The target was a lysine-specific demethylase-like protein. Its binding site ran from a hydrophobic patch beside a helix across several strands, one with an exposed backbone edge.

Target sequence: MQVNFSGKENQFKVPHYKVGDEVLAFSYISGKFFVGTISAVTSYADNNQSVVNYTIMIDENKGVPNIPESLVFDNKEDAKEWINALDKDLINI

The starting design was a 67-residue minibinder with two helices and a short strand between them.

Starting sequence: HPISARSRRILERLAAEYRRQLRVFNRGGAIRIEAAKGATGAAVPSKAEMRATTEELLRLVERMLAQ

Co-folded model of the target and the binder:
């Protein structure tokens, strides 16, 4: 017998993206940003926190699973701002 | 090839994200998966596969950071 989890609780945050959206994301496989299409949205929630991950396809047979929402961006400008914030943190050593 | 400082920072953030996800699993939290119509195989992982993949990815990221 298969046990399914149900997302009836309001504790799930609303994902910023949906299945079918074209996004810019960081691939931990290649170590580079890439443009892809979201094929799955995975939400995790408990009483304290809610997180969202995406599976993002480069083509019909190739994709990167389980990318955190924080590494997914609308466009290159947003990704550059994120990268620049990281560099400031590194410099403040 | 050594990992750049930028790549190291990204991997640290990724490890923190995966640890957070596993904490939700360990606390018995709710999980919801929405997938593309007609998607199969690796495009639509089961909950058990997501946990196992997250654990494997965390170990990989930690190994890369330890180098």
């Amino acid at each position: 017998m298969q046990v399914n989890f149900s997302g009836k609780e309001n504790q799930f945050k609303v994902p910023h993206y949906k299945v079918g959206d074209e996004v810019l994301a960081f691939s931990y496989i290649s170590g580079k940003f890439f443009v892809g299409t979201i094929s799955a949205v995975t939400s995790y929630a408990d009483n304290n926190q809610s997180v969202v991950n995406y599976t993002i396809m480069i083509d019909e047979n190739k994709g990167v699973p389980n990318i955190p929402e924080s590494l997914v961006f609308d466009n290159k400008e947003d990704a550059k701002e994120w990268i620049n914030a990281l560099d400031k943190d590194l410099i403040n050593i | 090839h050594p990992i750049s400082a930028r790549s190291r920072r990204i991997l640290e953030r990724l490890a923190a994200e995966y640890r957070r996800q596993l904490r939700v699993f360990n606390r018995g939290g709710a999980i919801r998966i929405e997938a593309a119509k007609g998607a199969t195989g690796a495009a639509v992982p089961s909950k058990a596969e997501m946990r196992a993949t997250t654990e494997e990815l965390l170990r990989l990221v930690e190994r890369m950071l330890a180098q």

All structures and outcomes here were computed, and none was confirmed by experiment. Each variant carried mutations in the binder and was compared with the running best from which it was made.

## Variant 1: position 32

Leucine in place of Arg32 was predicted to be tolerated. It kept the backbone hydrogen bond to target Ser43 and the packing against target Phe12, and also reached the target's Val3 and Phe5. The extra hydrophobic contact brought no advantage, and the starting design remained the running best.

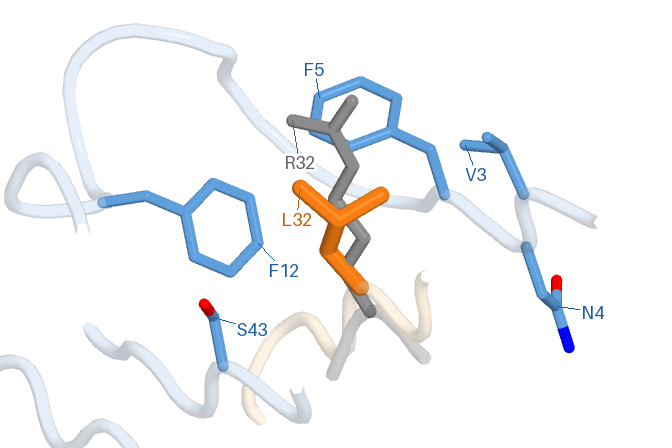
Leucine (orange) in place of Arg32 (gray), with target residues in blue, including Val3, Phe5, Phe12 and Ser43. Dashes in these pictures mark polar contacts in a single prediction; some don't hold up in repeat predictions, and the text doesn't count them.

## Variant 2: positions 25 and 35

With tryptophan in place of Phe25 and valine in place of Ala35, predicted binding was unchanged. The larger ring lay against target Tyr44, as phenylalanine had. Alanine had only grazed the target, whereas valine formed a backbone hydrogen bond with its Gln2. Neither mutation was kept.

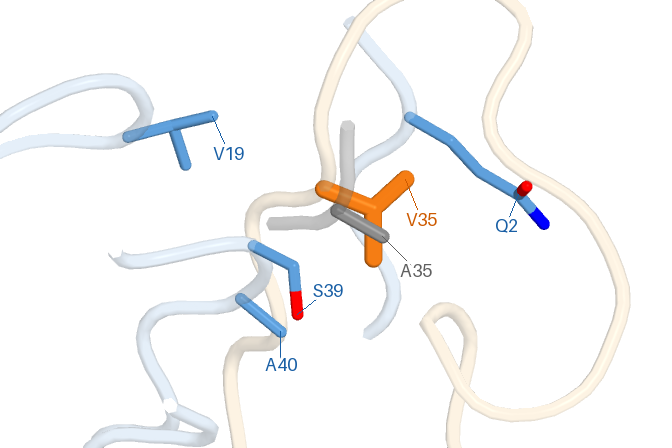
Valine in place of Ala35, with target Gln2, Val19, Ser39 and Ala40.

## Variant 3: position 24

Isoleucine in place of Val24 ranked higher and became the running best. This first-helix position already touched the target's Tyr44, Ala45, Asp46 and Gln49, and isoleucine reached its Val51 too. One more carbon probably filled the space better while preserving the branched, hydrophobic shape.

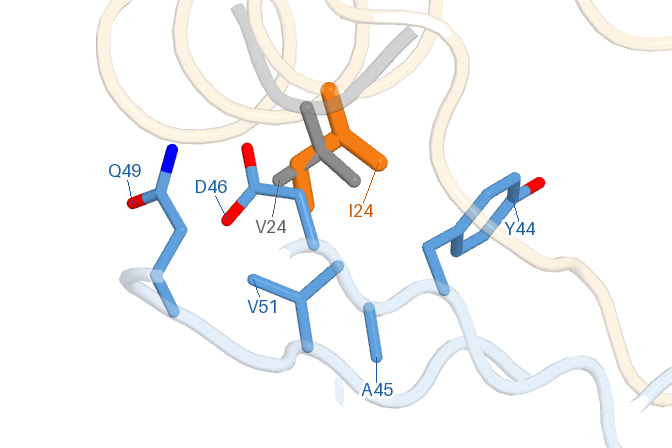
Isoleucine in place of Val24, with target Tyr44, Ala45, Asp46, Gln49 and Val51.

## Variant 4: position 5

Glutamine in place of Ala5 left predicted binding unchanged and was not retained. Alanine had made no lasting contact, while the longer side chain reached target Leu90. Losses elsewhere, including the hydrogen bond from binder Tyr18 to target Asn66, may have offset this peripheral gain.

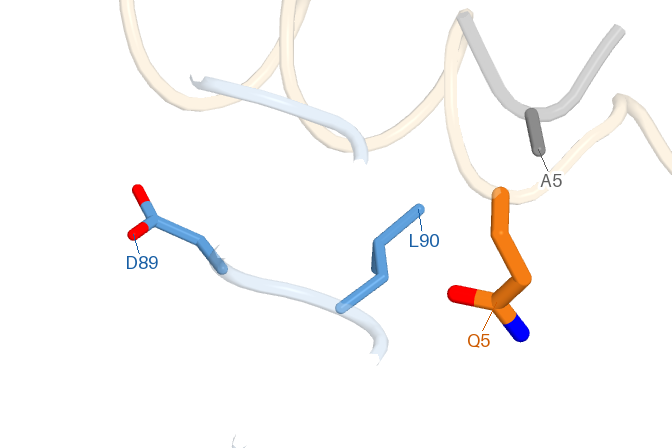
Glutamine in place of Ala5, with target Asp89 and Leu90.

## Variant 5: position 25

Glutamine in place of Phe25 was predicted to be tolerated, and the running best stood. The polar side chain rested on target Tyr44 as the ring had, suggesting that this contact did not require an aromatic partner.

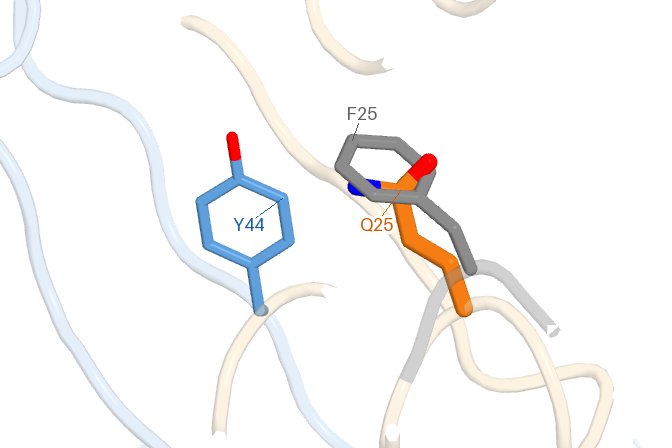
Glutamine in place of Phe25, with target Tyr44.

## Variant 6: positions 32 and 57

Proline in place of Arg32, together with serine in place of Leu57, improved predicted binding, and both were carried forward. Proline, which lacks a backbone amide hydrogen, gave up the bond to target Ser43 and lay against target Tyr44. On the second helix, serine formed hydrogen bonds to target Tyr28 and Asn66, where leucine had only packed.

The binder also shifted: its Glu34 now paired with target Ser43, and its Ser7 bonded to the backbone of target Gly31. The altered strand pairing or the new polar contacts could explain the gain, but neither mutation was tested alone.

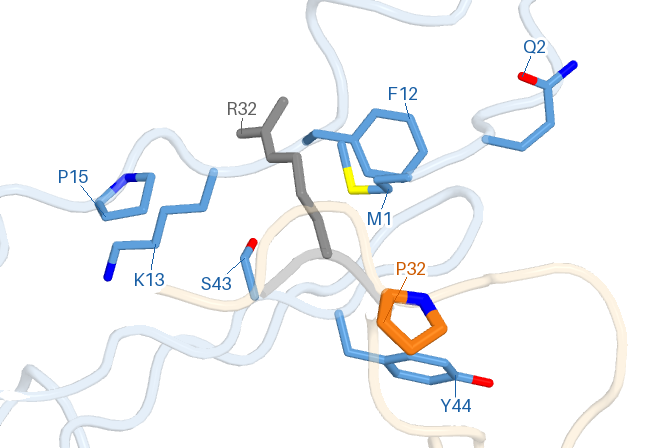
Proline in place of Arg32, with target residues including Phe12, Ser43 and Tyr44.

## Variant 7: position 60

Valine in place of Leu60 was predicted to be damaging and was dropped. Leucine had leaned on target Tyr28, whereas valine met target Phe26 in a repositioned complex that lacked the bond to target Gly31. A shorter side chain, less suited to a helix, may have supported the previous arrangement poorly.

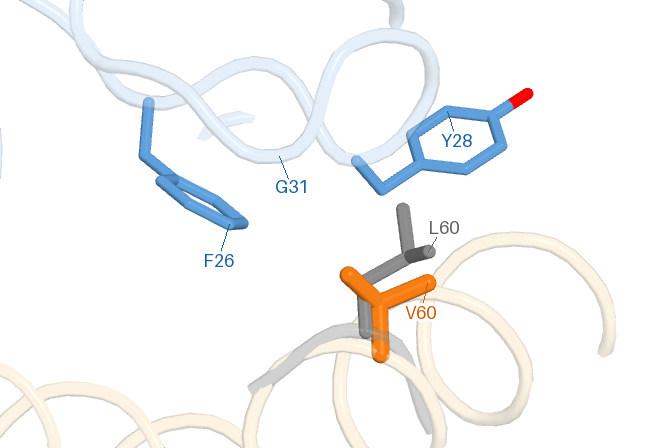
Valine in place of Leu60, with target Phe26, Tyr28 and Gly31 and the old binder overlaid on the new pose.

## Variant 8: positions 13 and 18

The variant with isoleucine in place of Arg13 and leucine in place of Tyr18 ranked lower and was set aside. Isoleucine kept contact with target Leu86 and added target Trp82. Tyrosine had bonded to the target's Asn66 backbone and rested on its Pro68; leucine, with no hydroxyl, only brushed Asn66. That loss was a plausible cause, though the two effects were not separated.

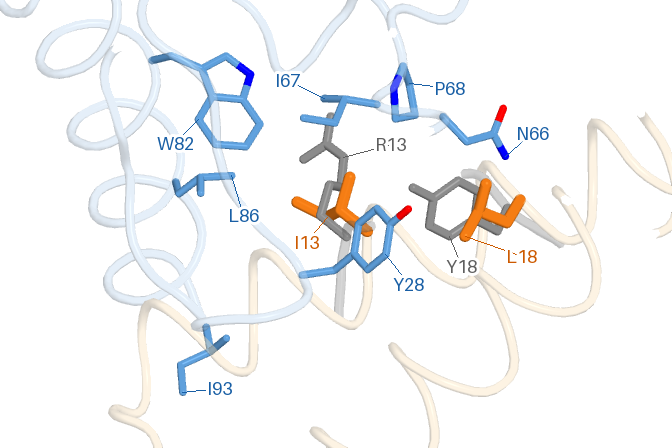
Isoleucine in place of Arg13 and leucine in place of Tyr18, with target residues including Asn66, Pro68, Trp82 and Leu86.

## Variant 9: positions 25 and 47

Predicted binding was unchanged by alanine in place of Phe25 and arginine in place of Lys47. Both original residues had touched target Tyr44, the lysine also through a hydrogen bond, and neither replacement held a steady contact. Those interactions therefore appeared dispensable. The running best stayed as it was.

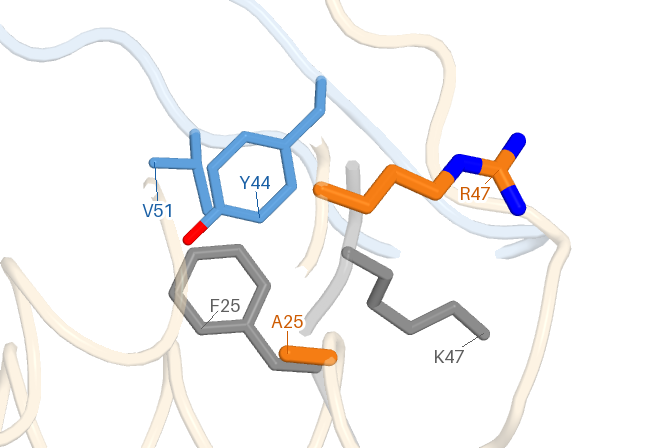
Alanine in place of Phe25 and arginine in place of Lys47, with target Tyr44 and Val51.

## Variant 10: position 39

Threonine in place of Ala39 ranked about level and was not adopted. This loop alanine had only skimmed target Ser39 and Ala40, and threonine found no consistent partner, as might be expected at the fringe of an interface.

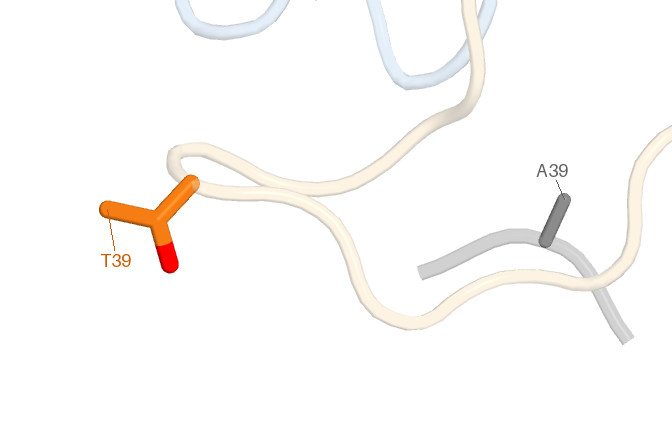
Threonine in place of Ala39, with the old binder overlaid on the new pose and no target residue near enough to draw.

## Variant 11: positions 21 and 32

Methionine in place of Gln21 and glutamate in place of Pro32 reduced predicted binding, so neither was kept. Methionine lay against target Tyr44, Val51 and Asn53 but lost glutamine's hydrogen bond to the last. Glutamate restored the backbone bond from position 32 to target Ser43, and the binder moved, losing contacts with target Gly31 and Phe33. Either mutation could have been responsible.

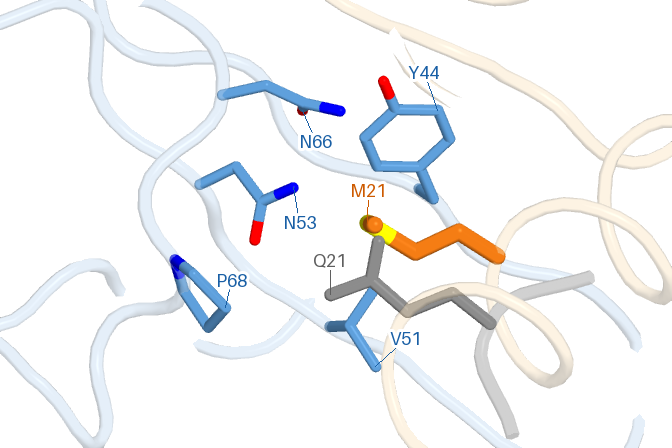
Methionine in place of Gln21, with target residues including Tyr44, Val51 and Asn53.

## Variant 12: positions 36 and 54

Glutamate in place of Ala36 and histidine in place of Thr54 were predicted to be tolerated but were not carried forward. The strand kept its bond to target Val41, which involved only backbone atoms. Histidine exchanged threonine's hydrogen bond to target Asn66 for bonds to target Tyr44 and Asn53, apparently an even trade.

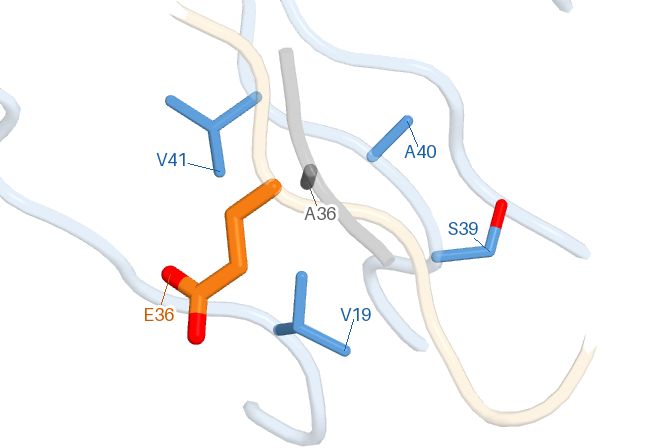
Glutamate in place of Ala36, with target Val19, Ser39, Ala40 and Val41.

## Variant 13: positions 18 and 36

With arginine in place of Tyr18 and glycine in place of Ala36, the design ranked far lower and was discarded. The binder could not be placed reliably, so its new contacts were unknown. Removing the ring from target Pro68 may have hurt, and flexible glycine may have loosened the strand paired with target Val41.

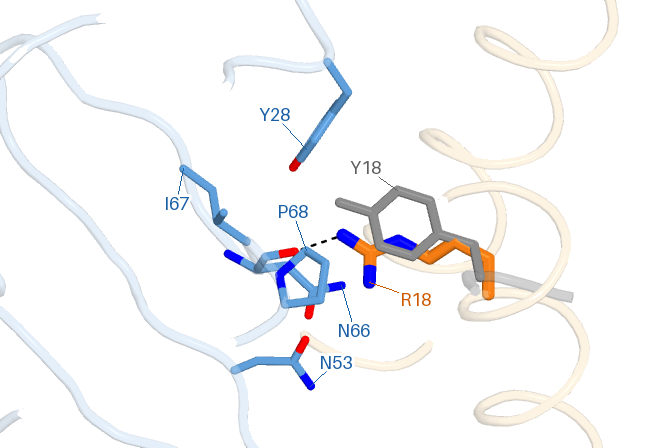
Arginine in place of Tyr18, with target residues including Tyr28, Asn66 and Pro68.

## Variant 14: positions 16 and 18

Aspartate in place of Ala16, combined with leucine in place of Tyr18, was predicted to be severely damaging and was not kept. Position 16 had no stable target contact before or after, while leucine lost tyrosine's hold on target Asn66 and Pro68. The contacts did not explain why the drop exceeded that of variant 8, though aspartate's low helix propensity might have contributed.

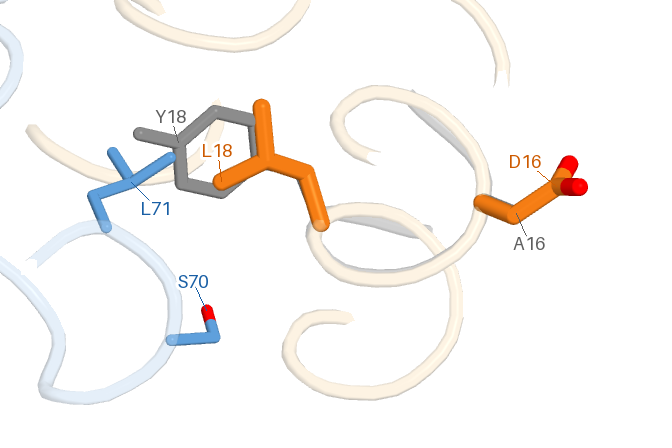
Aspartate in place of Ala16 and leucine in place of Tyr18, with target Ser70 and Leu71 and the old binder overlaid on the new pose.

## Variant 15: positions 18 and 33

Glutamate in place of Tyr18 and leucine in place of Ile33 greatly reduced predicted binding, and the running best stood. Isoleucine had touched target Phe12, but no trustworthy arrangement emerged for the variant. Every replacement of binder Tyr18 had accompanied a decline, pointing to its ring and hydroxyl, although each came with a second mutation.

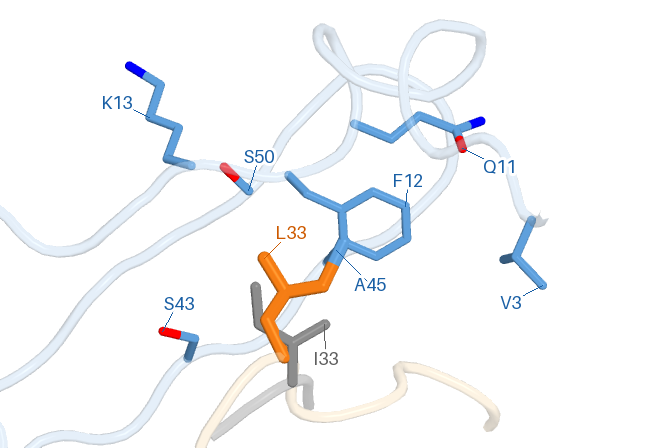
Leucine in place of Ile33, with target residues including Val3, Phe12 and Ser43.

## Variant 16: position 32

Phenylalanine in place of Pro32 ranked far lower, so proline stayed. The new residue left target Tyr44 for target Met1 and Phe12, and its backbone bonded to target Ser43. As in variant 11, the binder shifted, here losing first-helix contacts with target Phe26, Gly31 and Phe33. Proline's value therefore seemed to lie in the overall placement it favored.

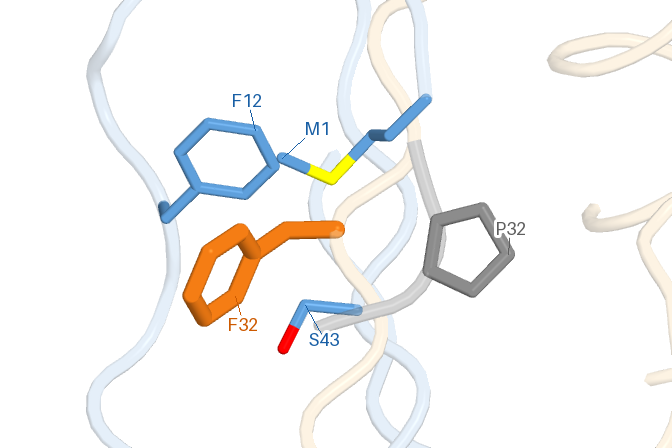
Phenylalanine in place of Pro32, with target Met1, Phe12 and Ser43 and the old binder overlaid on the new pose.

## Variant 17: positions 13 and 25

Methionine in place of Arg13, with leucine in place of Phe25, was predicted to be advantageous and became the running best. Methionine kept arginine's contact with target Leu86 and added target Trp82, while leucine retained target Tyr44 but lost target Val51. A flexible, uncharged chain plausibly suited the hydrophobic patch. Since position 25 had accepted varied residues, methionine was the likelier contributor, though it was not tested alone.

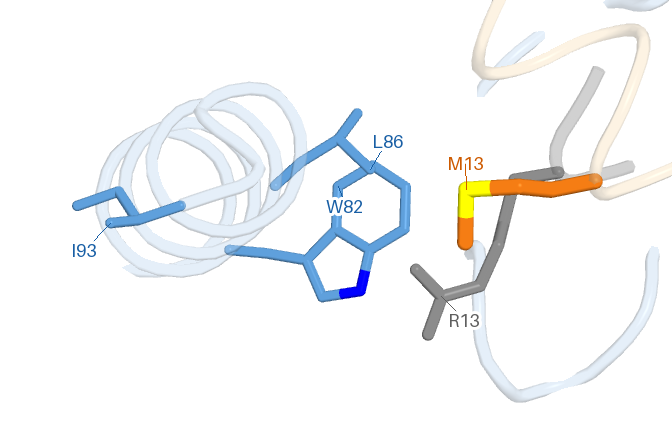
Methionine in place of Arg13, with target Trp82, Leu86 and Ile93.

## The resulting design

Variant 17 was the overall best, ranking far higher than the start with a confidently predicted interface. It carried Met13, Ile24, Leu25, Pro32 and Ser57.

Final sequence: HPISARSRRILEMLAAEYRRQLRILNRGGAIPIEAAKGATGAAVPSKAEMRATTEESLRLVERMLAQ

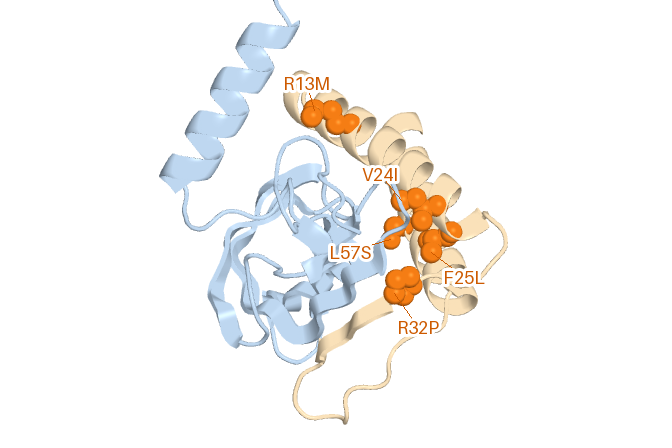
The whole final complex, with the target pale blue, the binder pale orange and side chains that differ from the start as orange spheres.

The predictions favored a hydrophobic face on the binder's first helix, with Ile10, Leu11, Met13 and Leu14 covering the target's Phe26, Tyr28, Leu71, Trp82 and Leu86. Further along, they favored tyrosine at 18 to engage target Asn66 and Pro68, isoleucine at 24 beside target Tyr44, and possibly a hydrogen-bonding glutamine at 21. Proline at 32 and a small polar serine at 57 were favored together, with the binder's strand paired along target Ser39, Val41 and Ser43, as was leucine at 60 against target Tyr28.

Binder positions 5, 25, 39 and 47 appeared permissive. The predictions argued against replacing the binder's Tyr18 or Pro32, shortening its Leu60 to valine, or gaining local contacts at the cost of the first helix's fit.